# Redesigning an antibody against a VRR-NUC domain protein

The target, a VRR-NUC domain-containing protein from Sphingomonadaceae: MSEIAIQTRFRARVKMLCPAVSVVAIPNAGKRTRGAAAQVKREGLSAGFPDVMCLWSHGNDPANVEPRIAFIEFKATKGRMSENQSEWFERLARNGFDVSVQRDANEAIAWLRALGAPFLMMEAA

The starting antibody Fv: VH: EVQLQQSGAELVKPGSSVKISCKTSGDDFDDLVMNWVKQSHGKSLEWIGNIWPHSGWTRYNQKFKGKATLTVDKSSSTAYIQLNSLTSEDSAVYYCARARGPSSSYSTFGAEYWGQGTTLTVSS VL: DIVMTQSPASLSASVGDTVTITCRASEFIKNILTWYQQKQGGSPQLLVYAASILADAVPSRFSGSGSGTQFSLKINRLQPEDFGTYYCQHSQAYRAAFGGGTKLEIK

The predicted pose of the binder on its target:
Amino acid sequence: MSEIAIQTRFRARVKMLCPAVSVVAIPNAGKRTRGAAAQVKREGLSAGFPDVMCLWSHGNDPANVEPRIAFIEFKATKGRMSENQSEWFERLARNGFDVSVQRDANEAIAWLRALGAPFLMMEAA
Amino acid sequence: EVQLQQSGAELVKPGSSVKISCKTSGDDFDDLVMNWVKQSHGKSLEWIGNIWPHSGWTRYNQKFKGKATLTVDKSSSTAYIQLNSLTSEDSAVYYCARARGPSSSYSTFGAEYWGQGTTLTVSS
Amino acid sequence: DIVMTQSPASLSASVGDTVTITCRASEFIKNILTWYQQKQGGSPQLLVYAASILADAVPSRFSGSGSGTQFSLKINRLQPEDFGTYYCQHSQAYRAAFGGGTKLEIK
């Protein structure tokens, strides 16, 4: 399954199962003309940064809501990490951010669940 | 199917070093974090550390810093743990273990694949 | 470092019983909690991850629950093959620690 197909499936499932999570695309790659590529580089595009960030709030006490952020790099089933992706992954992880590489949408959902994302109906009862 | 095959049992003298291997077969060596775990006979499990094969990046349990060194050889899909300055307290079974599924999550998934264990005996 | 406190350390039960094992984290670990079963002479086997998700081929008589700092593993209608040692583990912040284990023995 292609990277974009996995990411699209993940986004649709989050919308259905955990709508409190904002899934925001980070456009860091794509075919560009030479001029367009130069422009986005001047704007600070960083090669290898994760494809998606997920945002939500955690906590039962309104006075003590804790913000949550998680980064996901999506890869095709057999896709490999580039050096730039590996460096960003390590940098984010080393600084305490939750970051993962995901090749399956259901596994990405399970990861959000483990991070405490507020799922509507995933109980195995 | 992913399998982890560890090197055989070791009987060594105090003060020496040993290197235990863990070969991955079936797929996905580069992107999945390899964990190492110690279990003294009949006792609980202790996490030693992990290594991400793609970059060679490591983390260690503070207890094992200076005792253990984790490395990988990507060409042979093999991870290694080297244990130095061995004492009888290092006698244990050592496991390699990998995260669940095709994803490389350091924080949320338990290890689905475990090696068979390597028994280390440090004896005078 | 996050310390995992598992109880009881040992438990005797009969086939058919329902048993519950608990695990407490010294700090908030979200739901990043894993349960393993280890039978005599074998490697640990994954039972539950993300606090409550059963691993493949694990019987539905096993269930995991809890979040934050308090977690439980429940085994309904205990079977002969369920005897062994159970471990909880956190893997928050790219590190890991195990609980002390619960040895489940036949009464």

Numbering is sequential along each chain. Antibody residues carry VH or VL, and unprefixed residues belong to the target. All structures and outcomes here are model predictions rather than experimental results.

The site spans two helices and the nearby strands and loops. VH Trp52 and VH Trp57 cover the helix bearing Phe89 and Ala93, while CDR-H3 and the VL loops meet the one bearing Trp111 and Ala114. Charged residues, including Arg68, Arg80, Asp98 and Arg103, surround this nonpolar surface. Each step modifies the current lead, initially the starting antibody, and is compared with it.

## Step 1: VL p.Lys30Tyr/p.Tyr94Gly

This pair is expected to reduce affinity sharply. In the current lead, VL Lys30 forms a salt bridge with Asp98, although it also sits near the positive Arg68. VL Tyr94 rests against Ala93 and Phe97 and hydrogen-bonds to the backbone of Phe97 and Val99. Glycine has no side chain for that job, but the variant cannot be placed reliably, so the cause is uncertain.

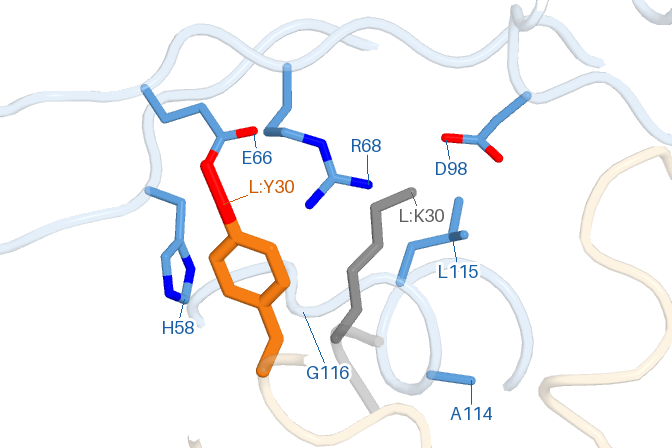
VL p.Lys30Tyr, with the old side chain gray, the new one orange and target residues, including Arg68 and Asp98, blue. Dashes in these pictures mark polar contacts in a single prediction; the description keeps to bonds found in a majority of the models.

## Step 2: VH p.Arg59Tyr/p.Pro102Leu/p.Ser104Leu and VL p.Ile32Tyr

Predicted affinity stays about the same. VH Leu104 keeps the backbone hydrogen bond to Val101 and adds nonpolar contact with it and Phe89. VL Tyr32 trades Ala114 for Asp98 and Leu115. However, VH Leu102 loses proline's hold on Arg103, and VH Tyr59 finds no lasting partner. Gains and losses may cancel as the antibody shifts.

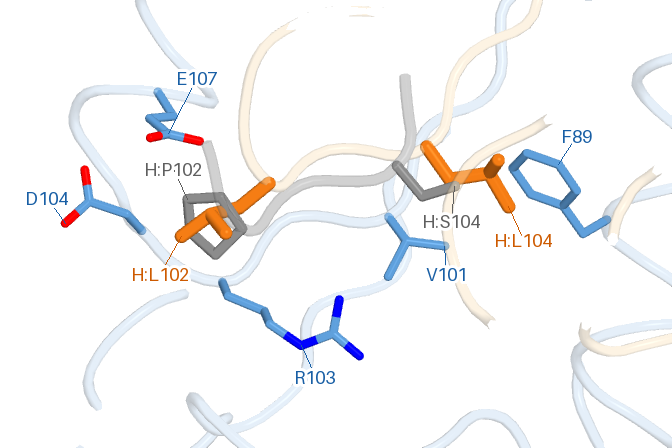
VH p.Ser104Leu/p.Pro102Leu near Phe89, Val101 and Arg103.

## Step 3: VH p.His54Ile/p.Ser107Ile and VL p.Lys30Gly/p.Asn31Tyr

These replacements are expected to reduce affinity greatly. They remove side chains that meet Ser86 (VH His54), Asp98 (VL Lys30) and the Arg113–Ala114 stretch (VL Asn31); VH Ser107 has no regular partner. Losing several polar groups together is a plausible cause, but no trustworthy arrangement of the complex emerges.

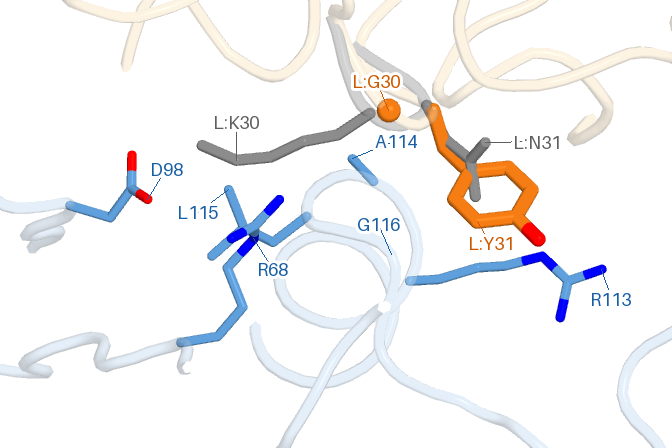
VL p.Asn31Tyr/p.Lys30Gly, overlaid on the earlier design's pose, near Asp98, Arg113 and Ala114.

## Step 4: VH p.Asp27Ser/p.Asp31Leu

Little change in affinity is expected. VH position 27 stays out of contact, and VH Leu31 cannot reproduce aspartate's salt bridge to Arg103. The antibody shifts and VH Asp28 pairs with that arginine instead, which may compensate.

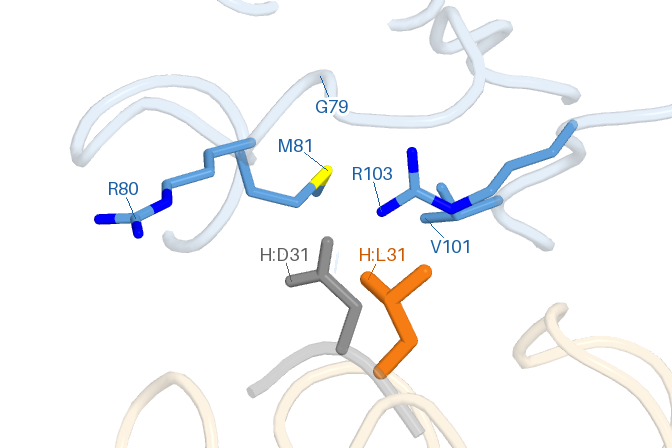
VH p.Asp31Leu beside Arg80, Met81 and Arg103.

## Step 5: VL p.Phe28Leu/p.Tyr94Ala

Shrinking these two rings is expected to reduce affinity. VL Leu28 loses His58, and VL Ala94 keeps none of tyrosine's contacts. The antibody also moves, breaking CDR-H3 hydrogen bonds to Val101, Arg103 and Trp111. One or both rings may therefore help position the wider interface.

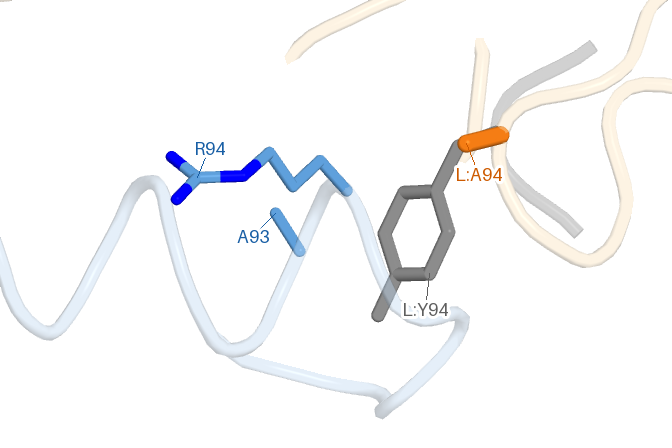
VL p.Tyr94Ala near Ala93 and Arg94, with the old antibody overlaid on the new pose.

## Step 6: VH p.Asp28Tyr/p.Thr108Val

Together, these are expected to enhance affinity. VH Asp28 has no consistent contact, whereas tyrosine lies against Arg103, whose flat charged group suits an aromatic ring. VH Val108 gives up threonine's hydrogen bond to Trp111 and nestles against Ala114 and Leu115, a nonpolar patch that suits its methyl groups. Either could supply the gain. The variant, slightly or otherwise repositioned by the pair, becomes the current lead.

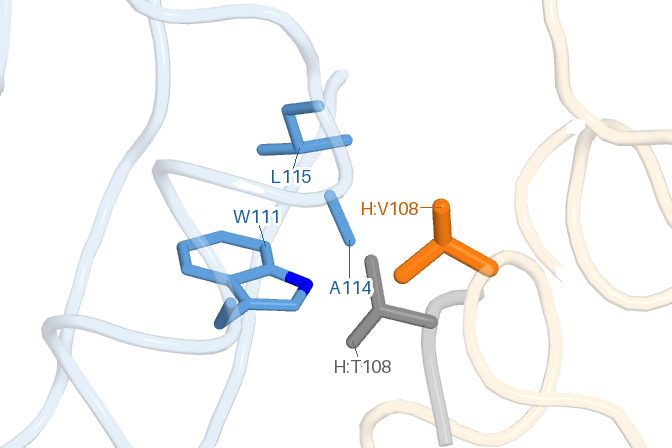
VH p.Thr108Val beside Trp111, Ala114 and Leu115.

## Step 7: VH p.His54Asn/p.Pro102Trp

The expected effect is reduced affinity. In the current lead, VH His54 hydrogen-bonds to Ser86 and the Met81 backbone; the shorter asparagine only grazes them. VH Trp102 meets Glu107, as proline already does. The lost histidine contacts seem the likelier cause.

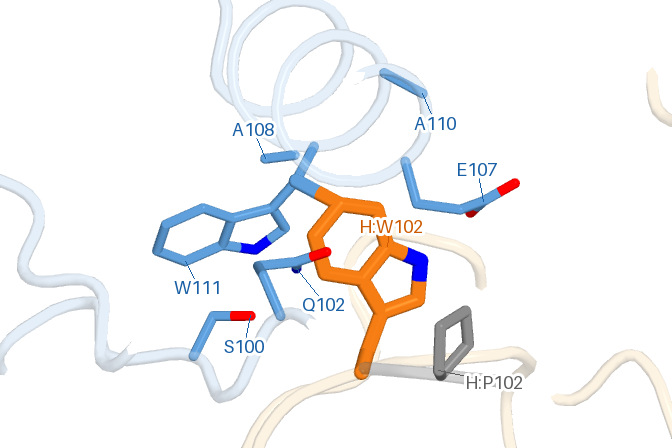
VH p.Pro102Trp near Gln102, Glu107 and Trp111, with the old antibody overlaid on the new pose.

## Step 8: VH p.Ser103Met/p.Ser104Leu

Affinity is expected to hold roughly steady. VH Met103 exchanges serine's hydrogen bond to Gln102 for contact with Val101. VH Leu104 loses serine's contacts with Phe89 and Val101, unlike in step 2. Extra nonpolar bulk at this loop tip brings no evident benefit.

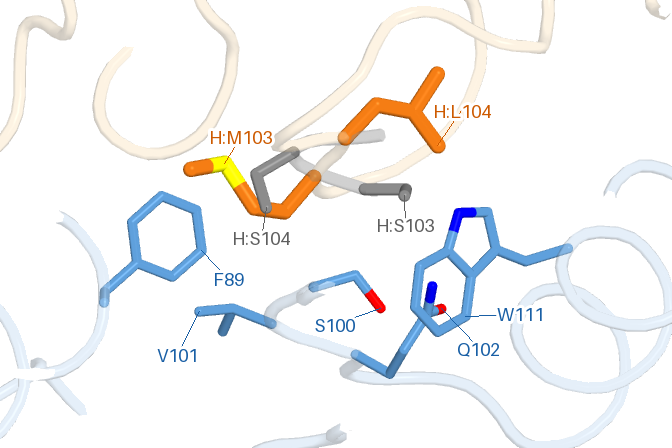
VH p.Ser104Leu/p.Ser103Met near Phe89, Val101 and Gln102.

## Step 9: VH p.Asp31Glu and VL p.Lys30Tyr

This combination is expected to enhance affinity. One carbon longer than aspartate, VH Glu31 bridges to Arg80 as well as Arg103 and hydrogen-bonds to the Met81 backbone. VL Tyr30 gives up the Asp98 salt bridge but fits among His58, Arg68, Leu115 and Gly116, hydrogen-bonding to Glu66 and Arg68. A neutral ring with a hydroxyl probably suits these mixed charges.

Both replacements carry forward in the current lead. In hindsight, VL p.Tyr94Gly is the stronger suspect in step 1, although the background differs.

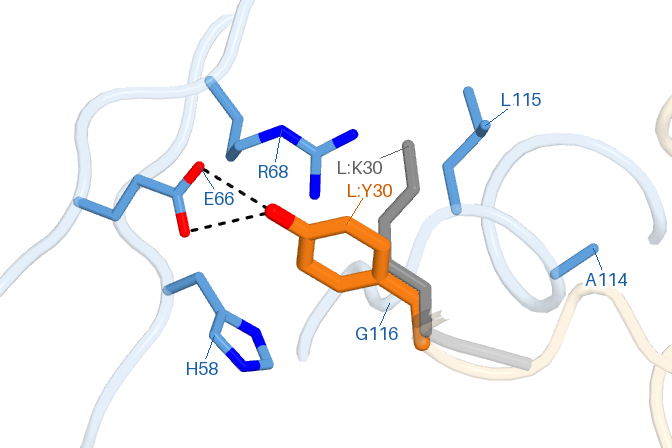
VL p.Lys30Tyr among His58, Glu66, Arg68 and Leu115, with the old antibody overlaid on the new pose.

## Step 10: VH p.Tyr28Asp/p.Pro102Phe/p.Phe109Asp and VL p.Tyr94Gln

Here the replacements are expected to reduce affinity severely. VH Asp28, VH Asp109 and VL Gln94 all lose the contacts of the rings they replace, while VH Phe102 moves from Arg103 to Val101. VH Phe109 normally covers Glu107, Ala110 and Trp111, so aspartate seems especially ill-suited to that partly nonpolar, partly acidic spot. Its individual cost is unknown.

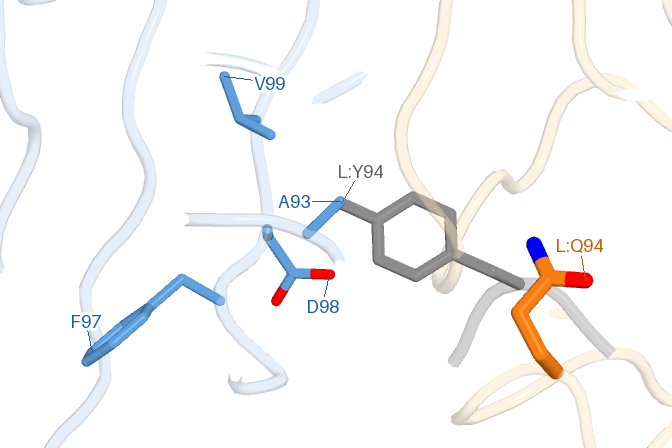
VL p.Tyr94Gln near Ala93, Phe97 and Val99.

## Step 11: VH p.His54Lys and VL p.Asn31Gln/p.Ile32Tyr/p.Tyr94Val

A large drop in affinity is expected. New hydrogen bonds do form: VH Lys54 to the Met81 backbone, VL Gln31 to the Leu115 backbone, and VL Tyr32 to Arg68 and Asp98. Yet VL Val94 loses tyrosine's backbone bonds and moves to Arg94 and Gly96, while VH Trp57 leaves Glu90 and Ala93. The weakened hold on that helix may outweigh the additions.

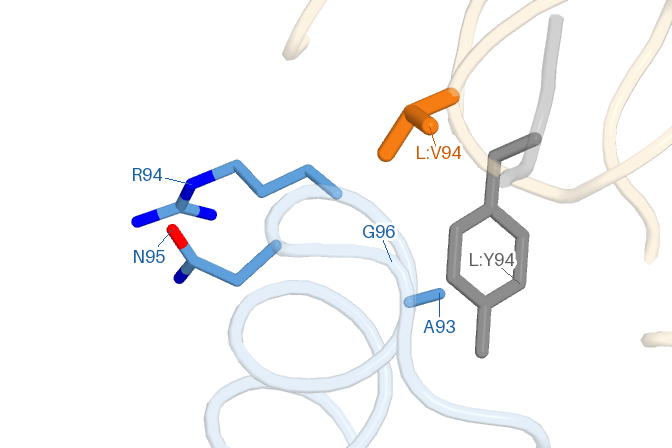
VL p.Tyr94Val near Ala93, Arg94 and Gly96, with the old antibody overlaid on the new pose.

## Step 12: VH p.Gly101Trp/p.Pro102Trp and VL p.Asn31Arg/p.Ser52Asp

This set is expected to enhance affinity. VH Trp102 replaces proline's backbone bond to Arg103 with side-chain packing across Arg103 and Glu107; VH Trp101 only brushes Thr77 and Arg103. VL Arg31 keeps the backbone bond to Ala114 but brings positive charge near Arg113. VL Asp52, where serine makes no lasting contact, forms a salt bridge with Arg113 and may offset the repulsion.

All four enter the current lead, and none can take sole credit. VH Trp102 also appears in step 7, so its value may depend on the accompanying replacements.

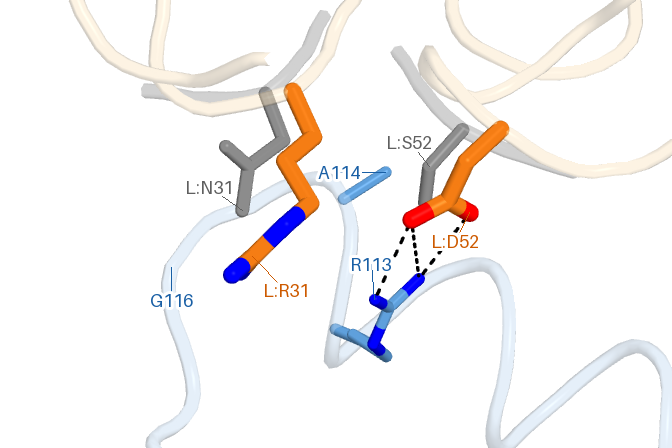
VL p.Asn31Arg/p.Ser52Asp beside Arg113 and Ala114.

## Step 13: VH p.Val108Ser and VL p.Tyr94Gln

Expected affinity is essentially unchanged. VH Ser108 retains only light contact with Trp111 and Ala114, and VL Gln94 skims Ala93 without tyrosine's bond to the Phe97 backbone. The contacts do not explain this tolerance, but neither original side chain appears indispensable in this background.

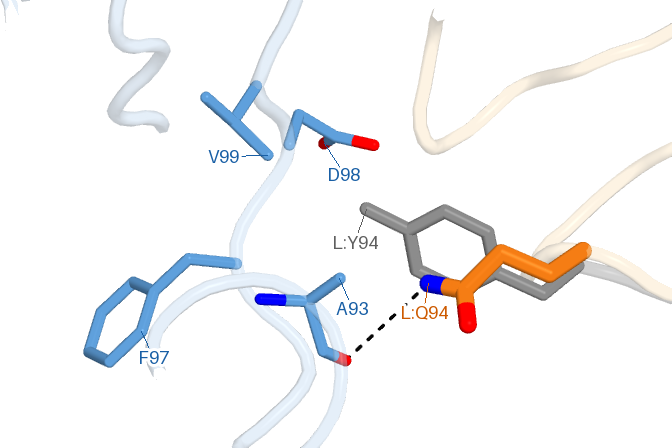
VL p.Tyr94Gln beside Ala93 and Phe97.

## Step 14: VH p.Glu31Ala/p.Ser105Thr and VL p.Tyr30Phe/p.Tyr94Leu

These four are expected to reduce affinity substantially. VH Ala31 forfeits the salt bridges to Arg80 and Arg103, and VH Thr105 loses the hydrogen bond to Trp111. Lacking a hydroxyl, VL Phe30 still touches His58 and Gly116 but cannot bond to Glu66 or Arg68. VL Leu94 moves from Ala93 and Phe97 to Arg94. Losing polar contacts across the whole site probably explains the drop.

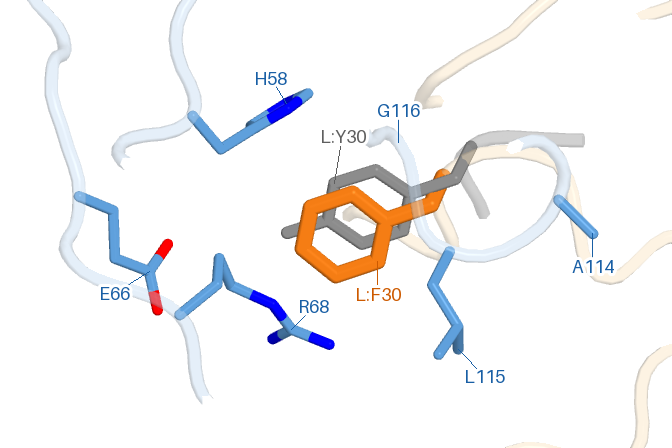
VL p.Tyr30Phe among His58, Glu66, Arg68 and Gly116.

## Step 15: VH p.His54Ser and VL p.Arg31Tyr

Predicted affinity falls steeply. VL Tyr31 preserves arginine's contacts with Arg113 and Ala114 and removes the like-charge pairing. VH Ser54 loses histidine's hydrogen bond to Glu83 and contact with Ser86, bonding through its backbone to Glu90 instead. This points toward the histidine, though the contacts hardly explain so large an effect and VL Tyr31 also features in step 3.

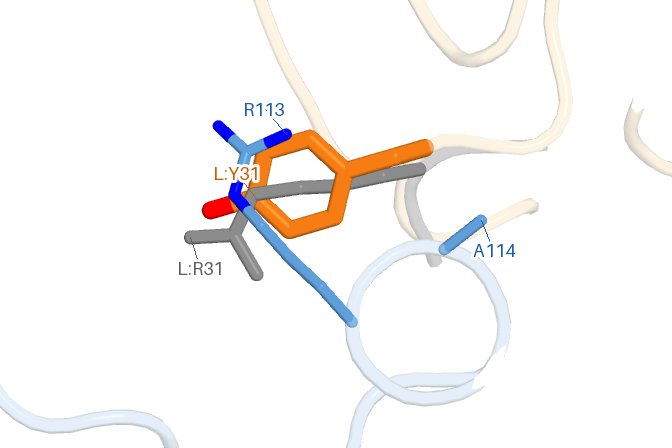
VL p.Arg31Tyr beside Arg113 and Ala114.

## Step 16: VH p.Trp52Phe/p.Gly110Ser

No appreciable change in affinity is expected. VH Phe52 keeps Glu90 but trades Ser86 and Phe89 for Ala93, while VH His54 switches from Glu83 to Glu90. VH position 110 remains out of contact. A smaller ring apparently covers this helix adequately.

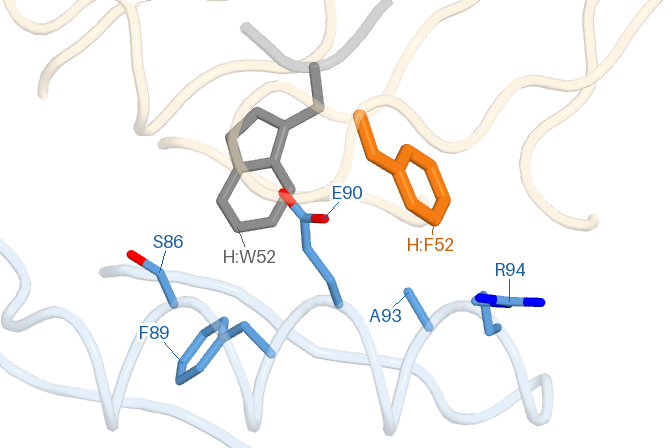
VH p.Trp52Phe near Ser86, Phe89, Glu90 and Ala93.

## Step 17: VH p.Trp52Phe and VL p.Tyr94Gln

This pair is expected to leave affinity about level. VH Phe52 lies along Phe89, Glu90 and Ala93, and VL Gln94 keeps Ala93 while losing the Phe97 backbone bond. With glutamine tolerated here and in step 13, the drop in step 10 more likely reflects its other replacements or its different background.

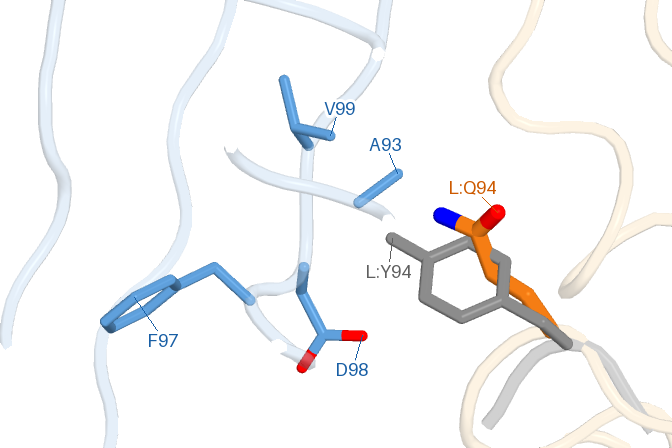
VL p.Tyr94Gln near Ala93, Phe97 and Asp98.

## The final design

The best design is the step 12 variant, combining VH p.Asp28Tyr/p.Asp31Glu/p.Gly101Trp/p.Pro102Trp/p.Thr108Val with VL p.Lys30Tyr/p.Asn31Arg/p.Ser52Asp. Its interface is modelled with confidence, and it is expected to bind far more tightly than the starting antibody.

Its sequence: VH: EVQLQQSGAELVKPGSSVKISCKTSGDYFDELVMNWVKQSHGKSLEWIGNIWPHSGWTRYNQKFKGKATLTVDKSSSTAYIQLNSLTSEDSAVYYCARARWWSSSYSVFGAEYWGQGTTLTVSS VL: DIVMTQSPASLSASVGDTVTITCRASEFIYRILTWYQQKQGGSPQLLVYAADILADAVPSRFSGSGSGTQFSLKINRLQPEDFGTYYCQHSQAYRAAFGGGTKLEIK

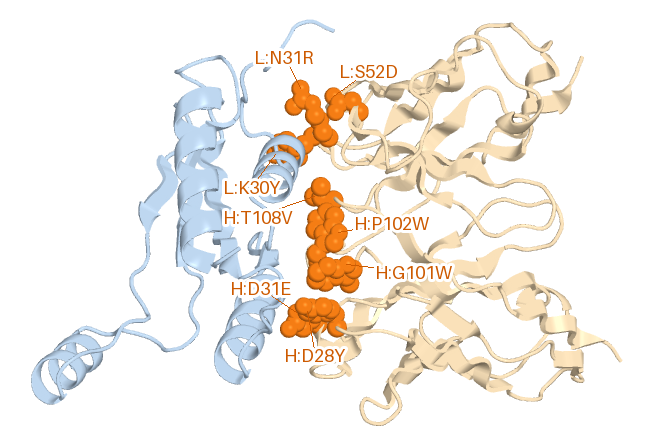
The final complex, with the target pale blue, the antibody pale orange and side chains that differ from the start as orange spheres.

## What this target wants from a binder

The predictions favor aromatic coverage of both helices, supported by well-placed polar groups. On the Phe89 helix, keep VH Trp57 and a ring at VH position 52, either tryptophan or phenylalanine. Keep VH His54 too: every variant replacing it has lower predicted affinity, though always alongside other changes. VL position 94 favors tyrosine and can tolerate glutamine, whereas glycine, alanine, valine and leucine appear only in variants predicted to be weaker.

On the Trp111 helix, the favored design uses VH Trp102 and VH Phe109 for packing, VH Ser105 for a hydrogen bond, and a small side chain at VH position 108. VL Arg31 and VL Ile32 cover Ala114, with acidic VL Asp52 facing Arg113.

At the edges, the predictions favor VH Tyr28 and the long acid VH Glu31 against Arg80 and Arg103, and VL Tyr30 with its hydroxyl toward Glu66 and Arg68. They argue against putting an acid at VH position 109 or stripping several rings or polar contacts at once. Because replacements are always made in groups, these preferences are best supported in the combinations described.